Substitutions in a nanobody against a Clostridium phospholipase C/D domain protein

The surface in question is a loop and several neighbouring helical segments of a phospholipase C/D domain-containing protein from Clostridium, where acidic and polar side chains mix with hydrophobic ones. The binder is a nanobody of 119 residues. Structures and outcomes alike are computed here, so every binding label rests on a predicted interface and none on a measurement.

Target sequence: MMMNTHKALAQQFISNVEEDKVFIINDGQFIWGNLKPDSVSKYKFKKHYIDESFGMIVKKIEFLSSLTLDDIYTRYSSKKFNQELGVVCHFLCDFFCIPHFQRWEFKSANAMKEHVLYENELNKFSKDYNIKRDMNFHLTSEEIGKYIMKLQTEYQGIASYEKDLLFASHICSTVVNMVLNEVVLNQKLKEHIALVI

Starting nanobody: EVQLVESGGGVVQPGGSLRLSCAASGSIRRILASAWYRQAPGKQRELVALITNHGTIRSADSVKGRFTISRVNAKDTVYLQMNSLRPEDTALYYCYMYVGSRSGWGAYWGQGTLVTVSS

Computed backbone of the complex, before any changes:
């Protein structure tokens, strides 16, 4: 997806964060994390395709989900947490974008031009796009790898700007809220253990 | 122990203004979020406005452009400036804070301050 599309979707992911956990999000740092993989050398040279980056992204989700509030506000830092959560969303958005899903850059001499044209139109469509999260849908970090692959199977088919945005918004909002929920639960468990010991 | 003390409620005519304040006291290491909620008779408590330690602000659509949340970190105090008040703004207004203390992280609520908007 284009950087402007990533930015627009990141703002929607923030709007879908549960009210009692929104204090964990730093909007500017999270948005930067959504843009960073196209801009900085560490992630710029990673292939933004599920076959190459799935294992890294699942491990990153698991790691972020293992943190506590104490970790975020002392050792790991809120800045790094928000940027890395944004990186997760960036790659998940690209996994559910038809040009990246079908690897258009490898298909013909004109494939790169078609890729750019598709992403330009997707960006225009995303400006007015707004999807609310399904508040009754829940996952754990242990389930996320299998769920992403399930969604990839369901995503297959006809190119559609709406389908790209629907799947990207669903998975990113689900993952963001799941990570924040697990962080809070990890902190509560840590505090409970301290009282008993 | 953290305690929240609200002030600034009262009776005001439509189109008037009020400023609510909420001061936190006790064993506070860090305030991560401050908010105002309100509850009108027979209705559920709803978020009015929230400000985070990163400066992110969220407001209910019904108060957008009329109400402004702000805070003073040095005083552990949050404010709600309410302008262009309407009868439907009549409610009990609650201060909320999410706080790190010596005993851990937790949500705290004030007792509420009544705002009445009537002719």
């Amino acid at each position: 997806m284009m950087m402007n599309t990533h930015k627009a979707l990141a703002q929607q992911f923030i709007s879908n964060v549960e009210e009692d956990k929104v204090f964990i999000i730093n909007d500017g740092q999270f948005i930067w994390g959504n843009l960073k993989p196209d801009s900085v050398s560490k992630y710029k040279f990673k292939k933004h395709y599920i076959d190459e980056s799935f294992g890294m992204i699942v491990k990153k989700i698991e790691f972020l989900s293992s943190l506590t509030l104490d970790d975020i506000y002392t050792r790991y830092s809120s800045k790094k947490f928000n940027q890395e959560l944004g990186v997760v969303c960036h790659f998940l958005c690209d996994f559910f974008c038809i040009p990246h899903f079908q690897r258009w850059e490898f298909k013909s001499a004109n494939a790169m031009k078609e890729h750019v044209l598709y992403e330009n139109e997707l960006n225009k469509f995303s400006k007015d796009y707004n999807i609310k999260r399904d508040m009754n849908f829940h996952l754990t970090s242990e389930e996320i790898g299998k769920y992403i692959m399930k969604l990839q199977t369901e995503y297959q088919g006809i190119a559609s700007y709406e389908k790209d945005l629907l799947f990207a918004s669903h998975i990113c909002s689900t993952v963001v809220n799941m990570v924040l929920n697990e962080v809070v639960l990890n902190q509560k468990l840590k505090e409970h253990i301290a009282l008993v010991i | 122990e953290v305690q929240l003390v609200e002030s600034g409620g009262g009776v005001v005519q439509p189109g008037g203004s009020l400023r609510l304040s909420c001061a936190a006291s006790g064993s506070i290491r860090r305030i991560l979020a401050s908010a105002w909620y309100r509850q009108a008779p027979g209705k559920q408590r709803e978020l009015v406005a929230l400000i985070t330690n990163h400066g992110t602000i969220r407001s209910a659509d019904s108060v957008k452009g009329r109400f402004t949340i702000s805070r003073v970190n040095a005083k552990d105090t949050v404010y709600l400036q309410m302008n262009s008040l309407r009868p439907e703004d009549t409610a009990l207004y609650y201060c909320y804070m999410y706080v790190g203390s010596r005993s851990g992280w937790g949500a705290y609520w004030g007792q509420g301050t009544l705002v009445t908007v009537s002719s």

Numbering runs sequentially along each chain, without an antibody scheme. Each candidate is made from, and compared with, the best design so far, called the parent sequence. Substitutions are always in the binder.

We begin with W105F in CDR3. The starting design cannot be placed reliably on the target, so W105 has no contacts to describe. Predicted binding strength is higher than for the parent sequence, and W105F is carried forward. The binder now settles into a pose, with F105 against target L69, Y73 and Q187 and a backbone hydrogen bond linking it to target E191. A phenyl ring probably fits this partly hydrophobic patch better than the bulkier indole.

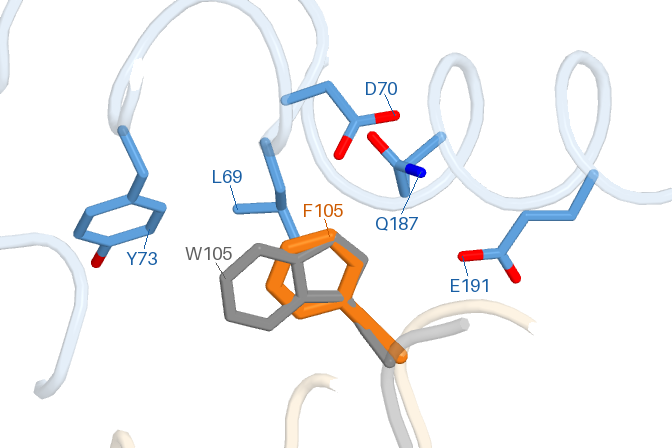
W105F near target L69, Y73, Q187 and E191, with the old side chain gray, the new one orange and target residues blue. These views use one predicted model apiece and draw its polar contacts as dashes; the discussion ignores those that don't recur across predictions.

Next is R58E in CDR2. R58 hydrogen bonds to the backbone of target I14 and V17 and rests on V22. Swapping in glutamate is predicted to leave a much weaker binder, with no dependable pose. Arginine can donate hydrogen bonds to backbone carbonyls and glutamate cannot; a negative charge may also be unwelcome near target E19.

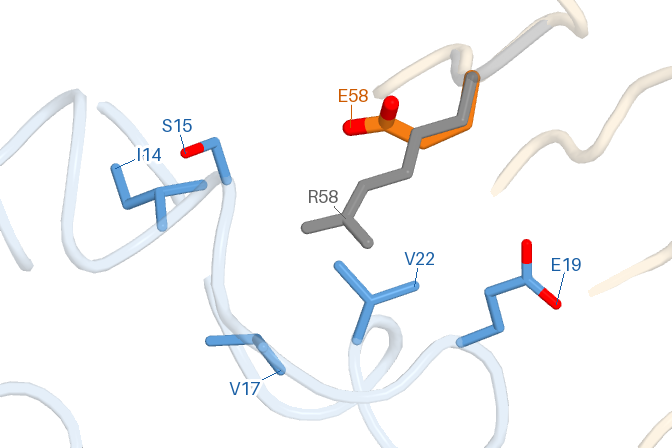
R58E overlaid on the parent's pose, near target I14, V17, E19 and V22.

Now consider L32V in CDR1 together with Y98L in CDR3. L32 lies against target F23 and Y73, and Y98 against F23 and L69. Should both be made, recognition of the target is expected to deteriorate sharply. The model finds no settled complex. Both substitutions shrink side chains around target F23, but this candidate cannot apportion the loss.

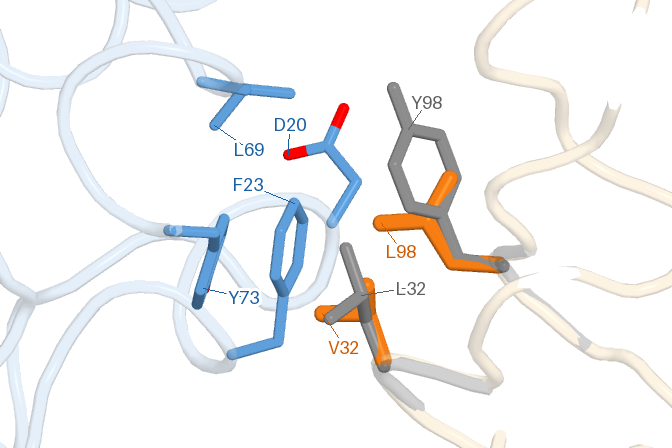
L32V and Y98L overlaid on the parent's pose, near target F23, L69 and Y73.

Take L32V by itself, again replacing the leucine that touches target F23 and Y73. This variant is predicted to be strongly affinity-lowering, and its placement is uncertain. Valine is a carbon shorter and probably cannot reach across both rings. Since it suffices for a large loss, the effect of Y98L remains unknown.

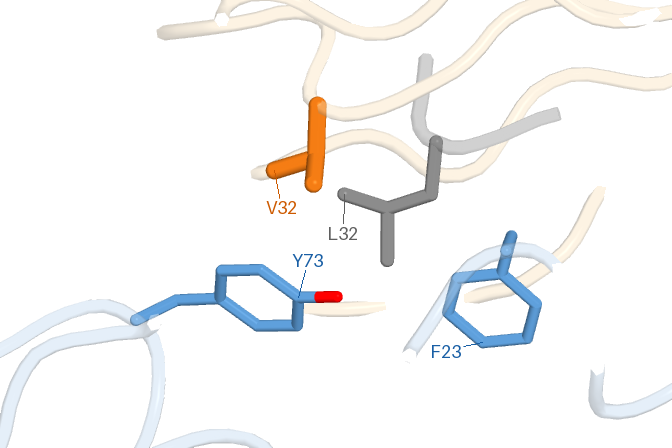
L32V beside target F23 and Y73.

F105Y adds a hydroxyl to the ring that meets target L69, Y73 and Q187. The modelled interaction loses strength against the parent sequence, and the pose is no longer well defined. A hydroxyl is costly to bury without a partner. Taken with the tryptophan result, this suggests a snug site that prefers an apolar ring.

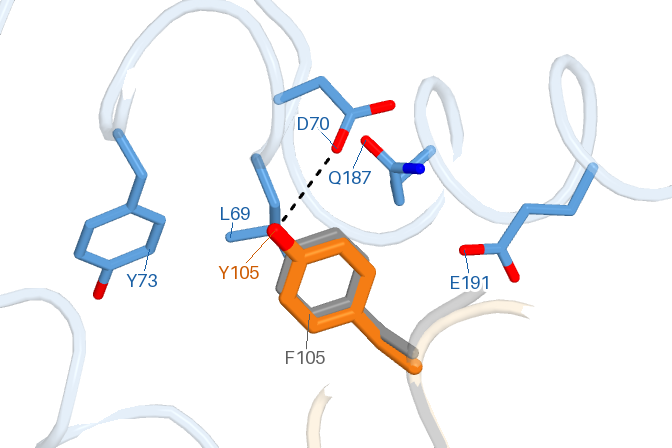
F105Y among target L69, D70, Y73, Q187 and E191.

L50I alters a CDR2 residue that only grazes target E19 and V22. Predicted affinity is compromised, and no reliable pose emerges. Such light contacts do little to explain this, though isoleucine branches closer to the backbone and might disturb the binder's own packing.

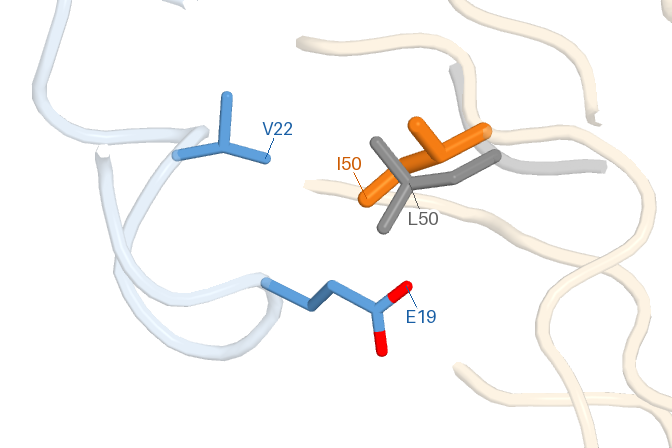
L50I beside target E19 and V22.

G104N gives a side chain to a CDR3 position that just brushes target E191. Computed binding strength seems far lower than for the parent sequence, with no trustworthy placement of the binder. The faint original contact does not account for a loss this large.

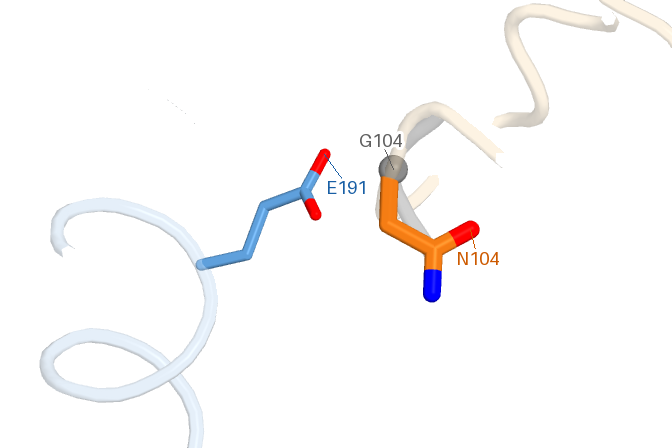
G104N beside target E191.

The next candidate combines R30S in CDR1 with H54F in CDR2. R30 makes marginal contact with target Y73, while H54 lies against target N26 and hydrogen bonds to it. Swapping in the pair is expected to give a stronger binder, and both join the parent sequence. S30 has no consistent target contact, and F54 gives up the hydrogen bond but covers I25 as well as N26. Added hydrophobic contact is a plausible reason, although neither substitution is tested alone.

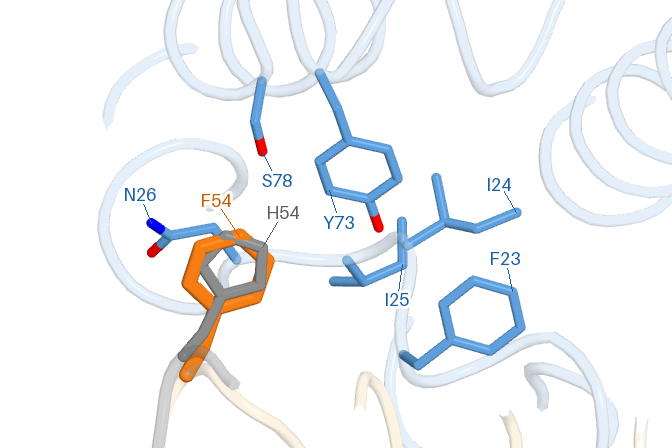
H54F near target F23, I25 and N26.

N53A trims a CDR2 residue at the fringe of target F23 and Y73. Should it be made, predicted recognition deteriorates greatly and the pose becomes unreliable. The target contacts offer little explanation; the asparagine may help hold its own loop in shape.

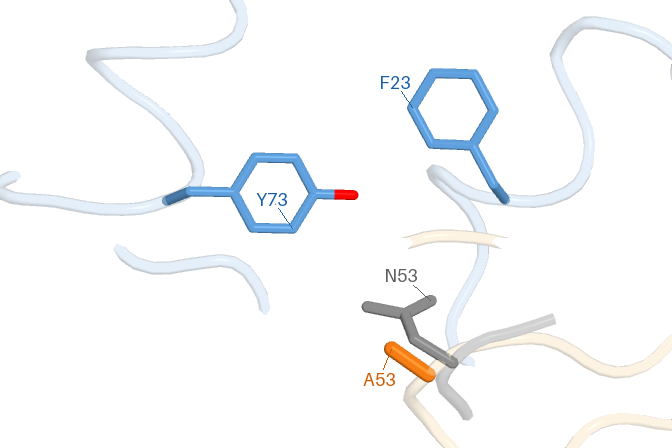
N53A beside target F23 and Y73.

F54W enlarges the ring that covers target I25 and N26. The prediction marks it as strongly affinity-lowering, with no stable placement. Histidine and phenylalanine both allow a pose, so the site may have room for a single ring but not a fused pair.

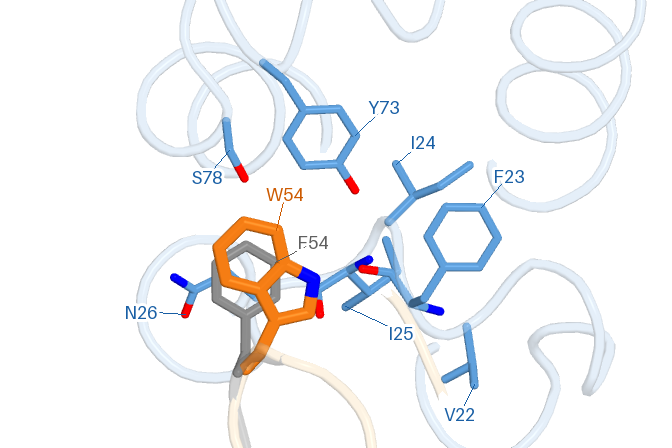
F54W overlaid on the parent's pose, near target F23, I25 and N26.

Y98A removes the ring that sits against target F23 and L69. The computed interaction loses much of its strength, and the binder finds no clear position. A methyl group probably leaves a gap where tyrosine covers hydrophobic surface.

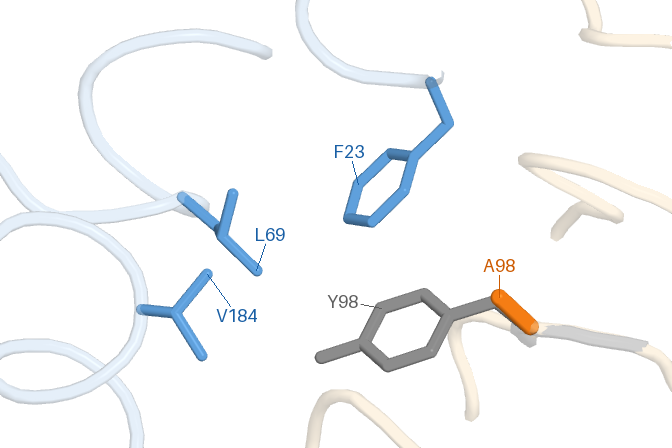
Y98A overlaid on the parent's pose, near target F23, L69 and V184.

Y96F and F105R come together in CDR3. Y96 lightly touches target D20, and F105 occupies the patch of L69, Y73 and Q187 beside E191. Predicted affinity is severely compromised, and the complex is poorly defined. A charged side chain at 105 would sacrifice the apolar ring, consistent with earlier results, but the lost hydroxyl at 96 could also contribute.

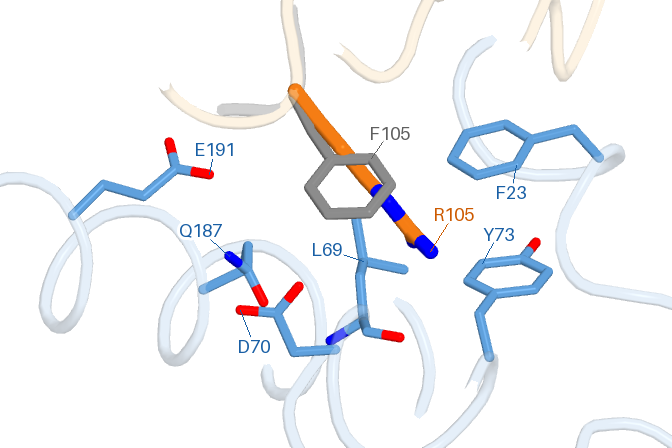
F105R overlaid on the parent's pose, near target L69, D70, Y73, Q187 and E191.

Another pair is R58I with S103M. R58 bonds to the backbone of target I14 and V17 and now leans on both S15 and V22, while S103, in CDR3, skims target E191. Modelled binding strength falls far below that of the parent sequence, with no convincing pose. Isoleucine, like glutamate, cannot supply arginine's hydrogen bonds. That is a likely cause, though the part played by S103M is not isolated.

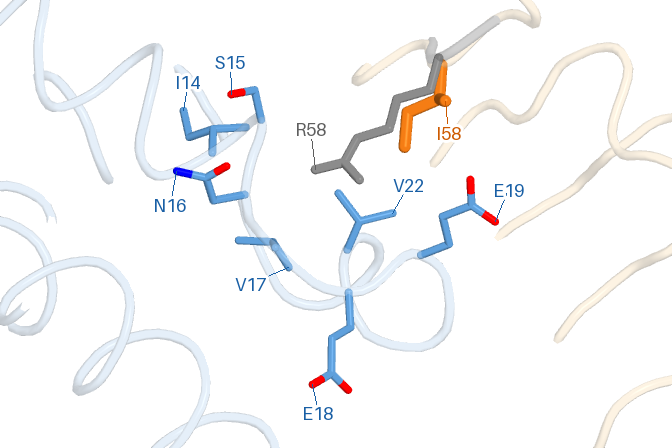
R58I near target I14, S15, V17 and V22.

T56N changes a CDR2 residue that hydrogen bonds to target D27. Swapping in asparagine is predicted to leave about as good a binder, and the parent sequence keeps T56. N56 rests against D27 and bonds to its backbone, so one small polar residue apparently stands in for another.

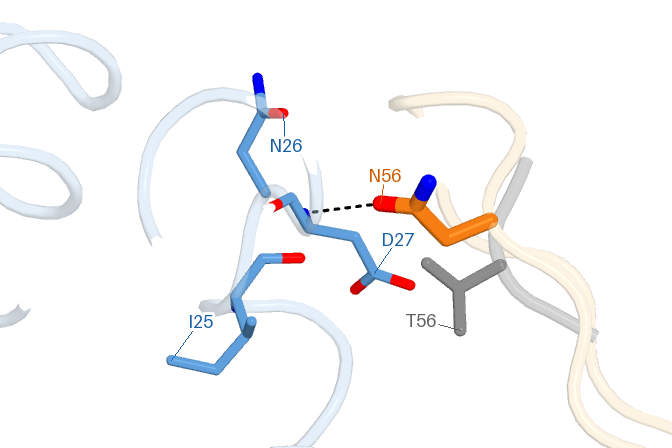
T56N near target I25, N26 and D27.

Y98D puts a carboxylate in place of the ring touching target F23 and L69. Should it be made, recognition is expected to deteriorate steeply, and no firm pose remains. Like alanine, aspartate probably leaves this hydrophobic surface poorly covered, and it also brings a negative charge near target D20.

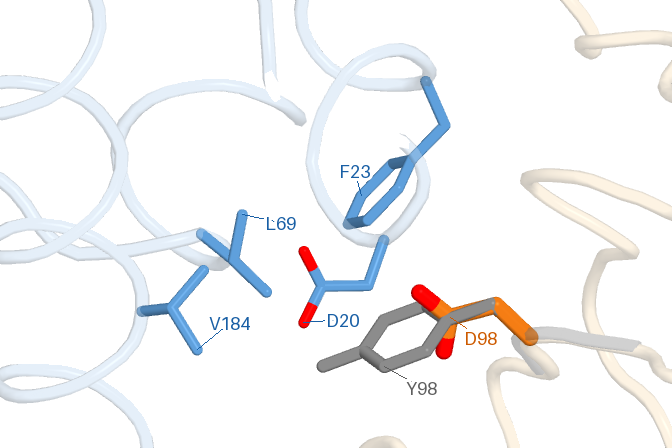
Y98D overlaid on the parent's pose, near target D20, F23 and L69.

A33Q lengthens a CDR1 residue that scarcely reaches target F23. The variant is predicted to be strongly affinity-enhancing and becomes the parent sequence. Q33 lies against F23 and hydrogen bonds to the backbone of target E19 and F23, and binder Y37 gains contact with E19. Glutamine seems long enough to fill unused space, with an amide that can satisfy exposed backbone groups.

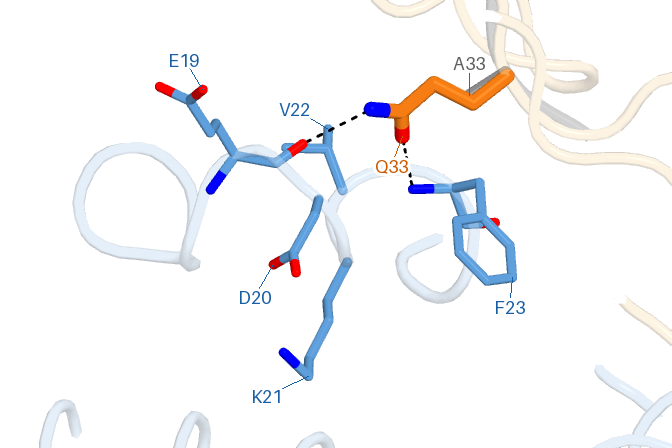
A33Q near target E19, V22 and F23.

G104E returns to the glycine at the edge of target E191. The modelled interaction keeps roughly the strength of the parent sequence, and G104 is retained. E104 also touches E191 only lightly. Binder S103 gains a hydrogen bond to target D70 while R58 loses its packing against S15 and V22, and these changes may offset each other. Evidently the position can take a side chain, at least in this parent, so the asparagine result stays unexplained.

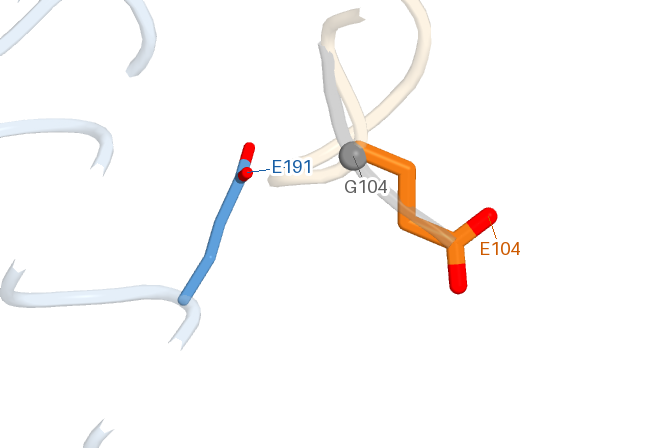
G104E beside target E191.

The best design overall carries R30S, A33Q, H54F and W105F. It is predicted to bind far better than the start, through an interface modelled with confidence.

Final nanobody: EVQLVESGGGVVQPGGSLRLSCAASGSIRSILQSAWYRQAPGKQRELVALITNFGTIRSADSVKGRFTISRVNAKDTVYLQMNSLRPEDTALYYCYMYVGSRSGFGAYWGQGTLVTVSS

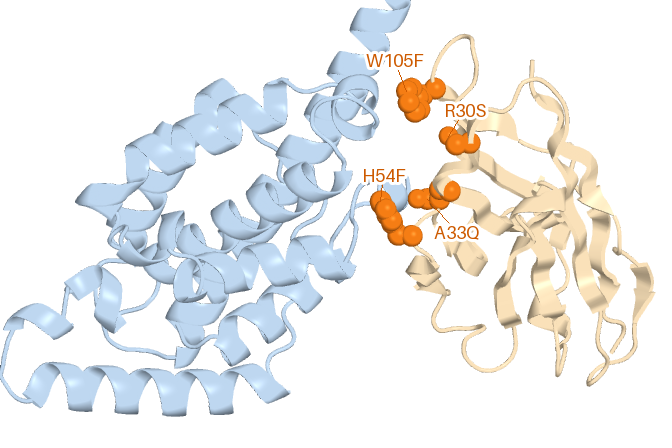
The final complex, with the target pale blue, the binder pale orange and side chains that differ from the start as orange spheres.

What does this target want? The predictions favor close cover of its hydrophobic residues F23, L69 and Y73, supplied by leucine at binder position 32, tyrosine at 98 and phenylalanine at 105. They also favor a single ring at 54, over target I25 and N26. Among polar contacts, they favor side chains that reach the target's backbone: glutamine at 33 for E19 and F23, and arginine at 58 for I14, S15 and V17. Around these, binder Y37, L47 and L50 meet target E19, with Y37 hydrogen bonding to it, while binder L50, T52 and T56 lie against target V22.

The predictions argue against shortening L32, putting a small or acidic residue at 98, using tryptophan at 54 or 105, adding a hydroxyl at 105, or giving up R58. They tolerate asparagine at 56 and glutamate at 104 without gain. Light contact does not make a position free to change, since L50I, N53A and G104N all lower predicted affinity.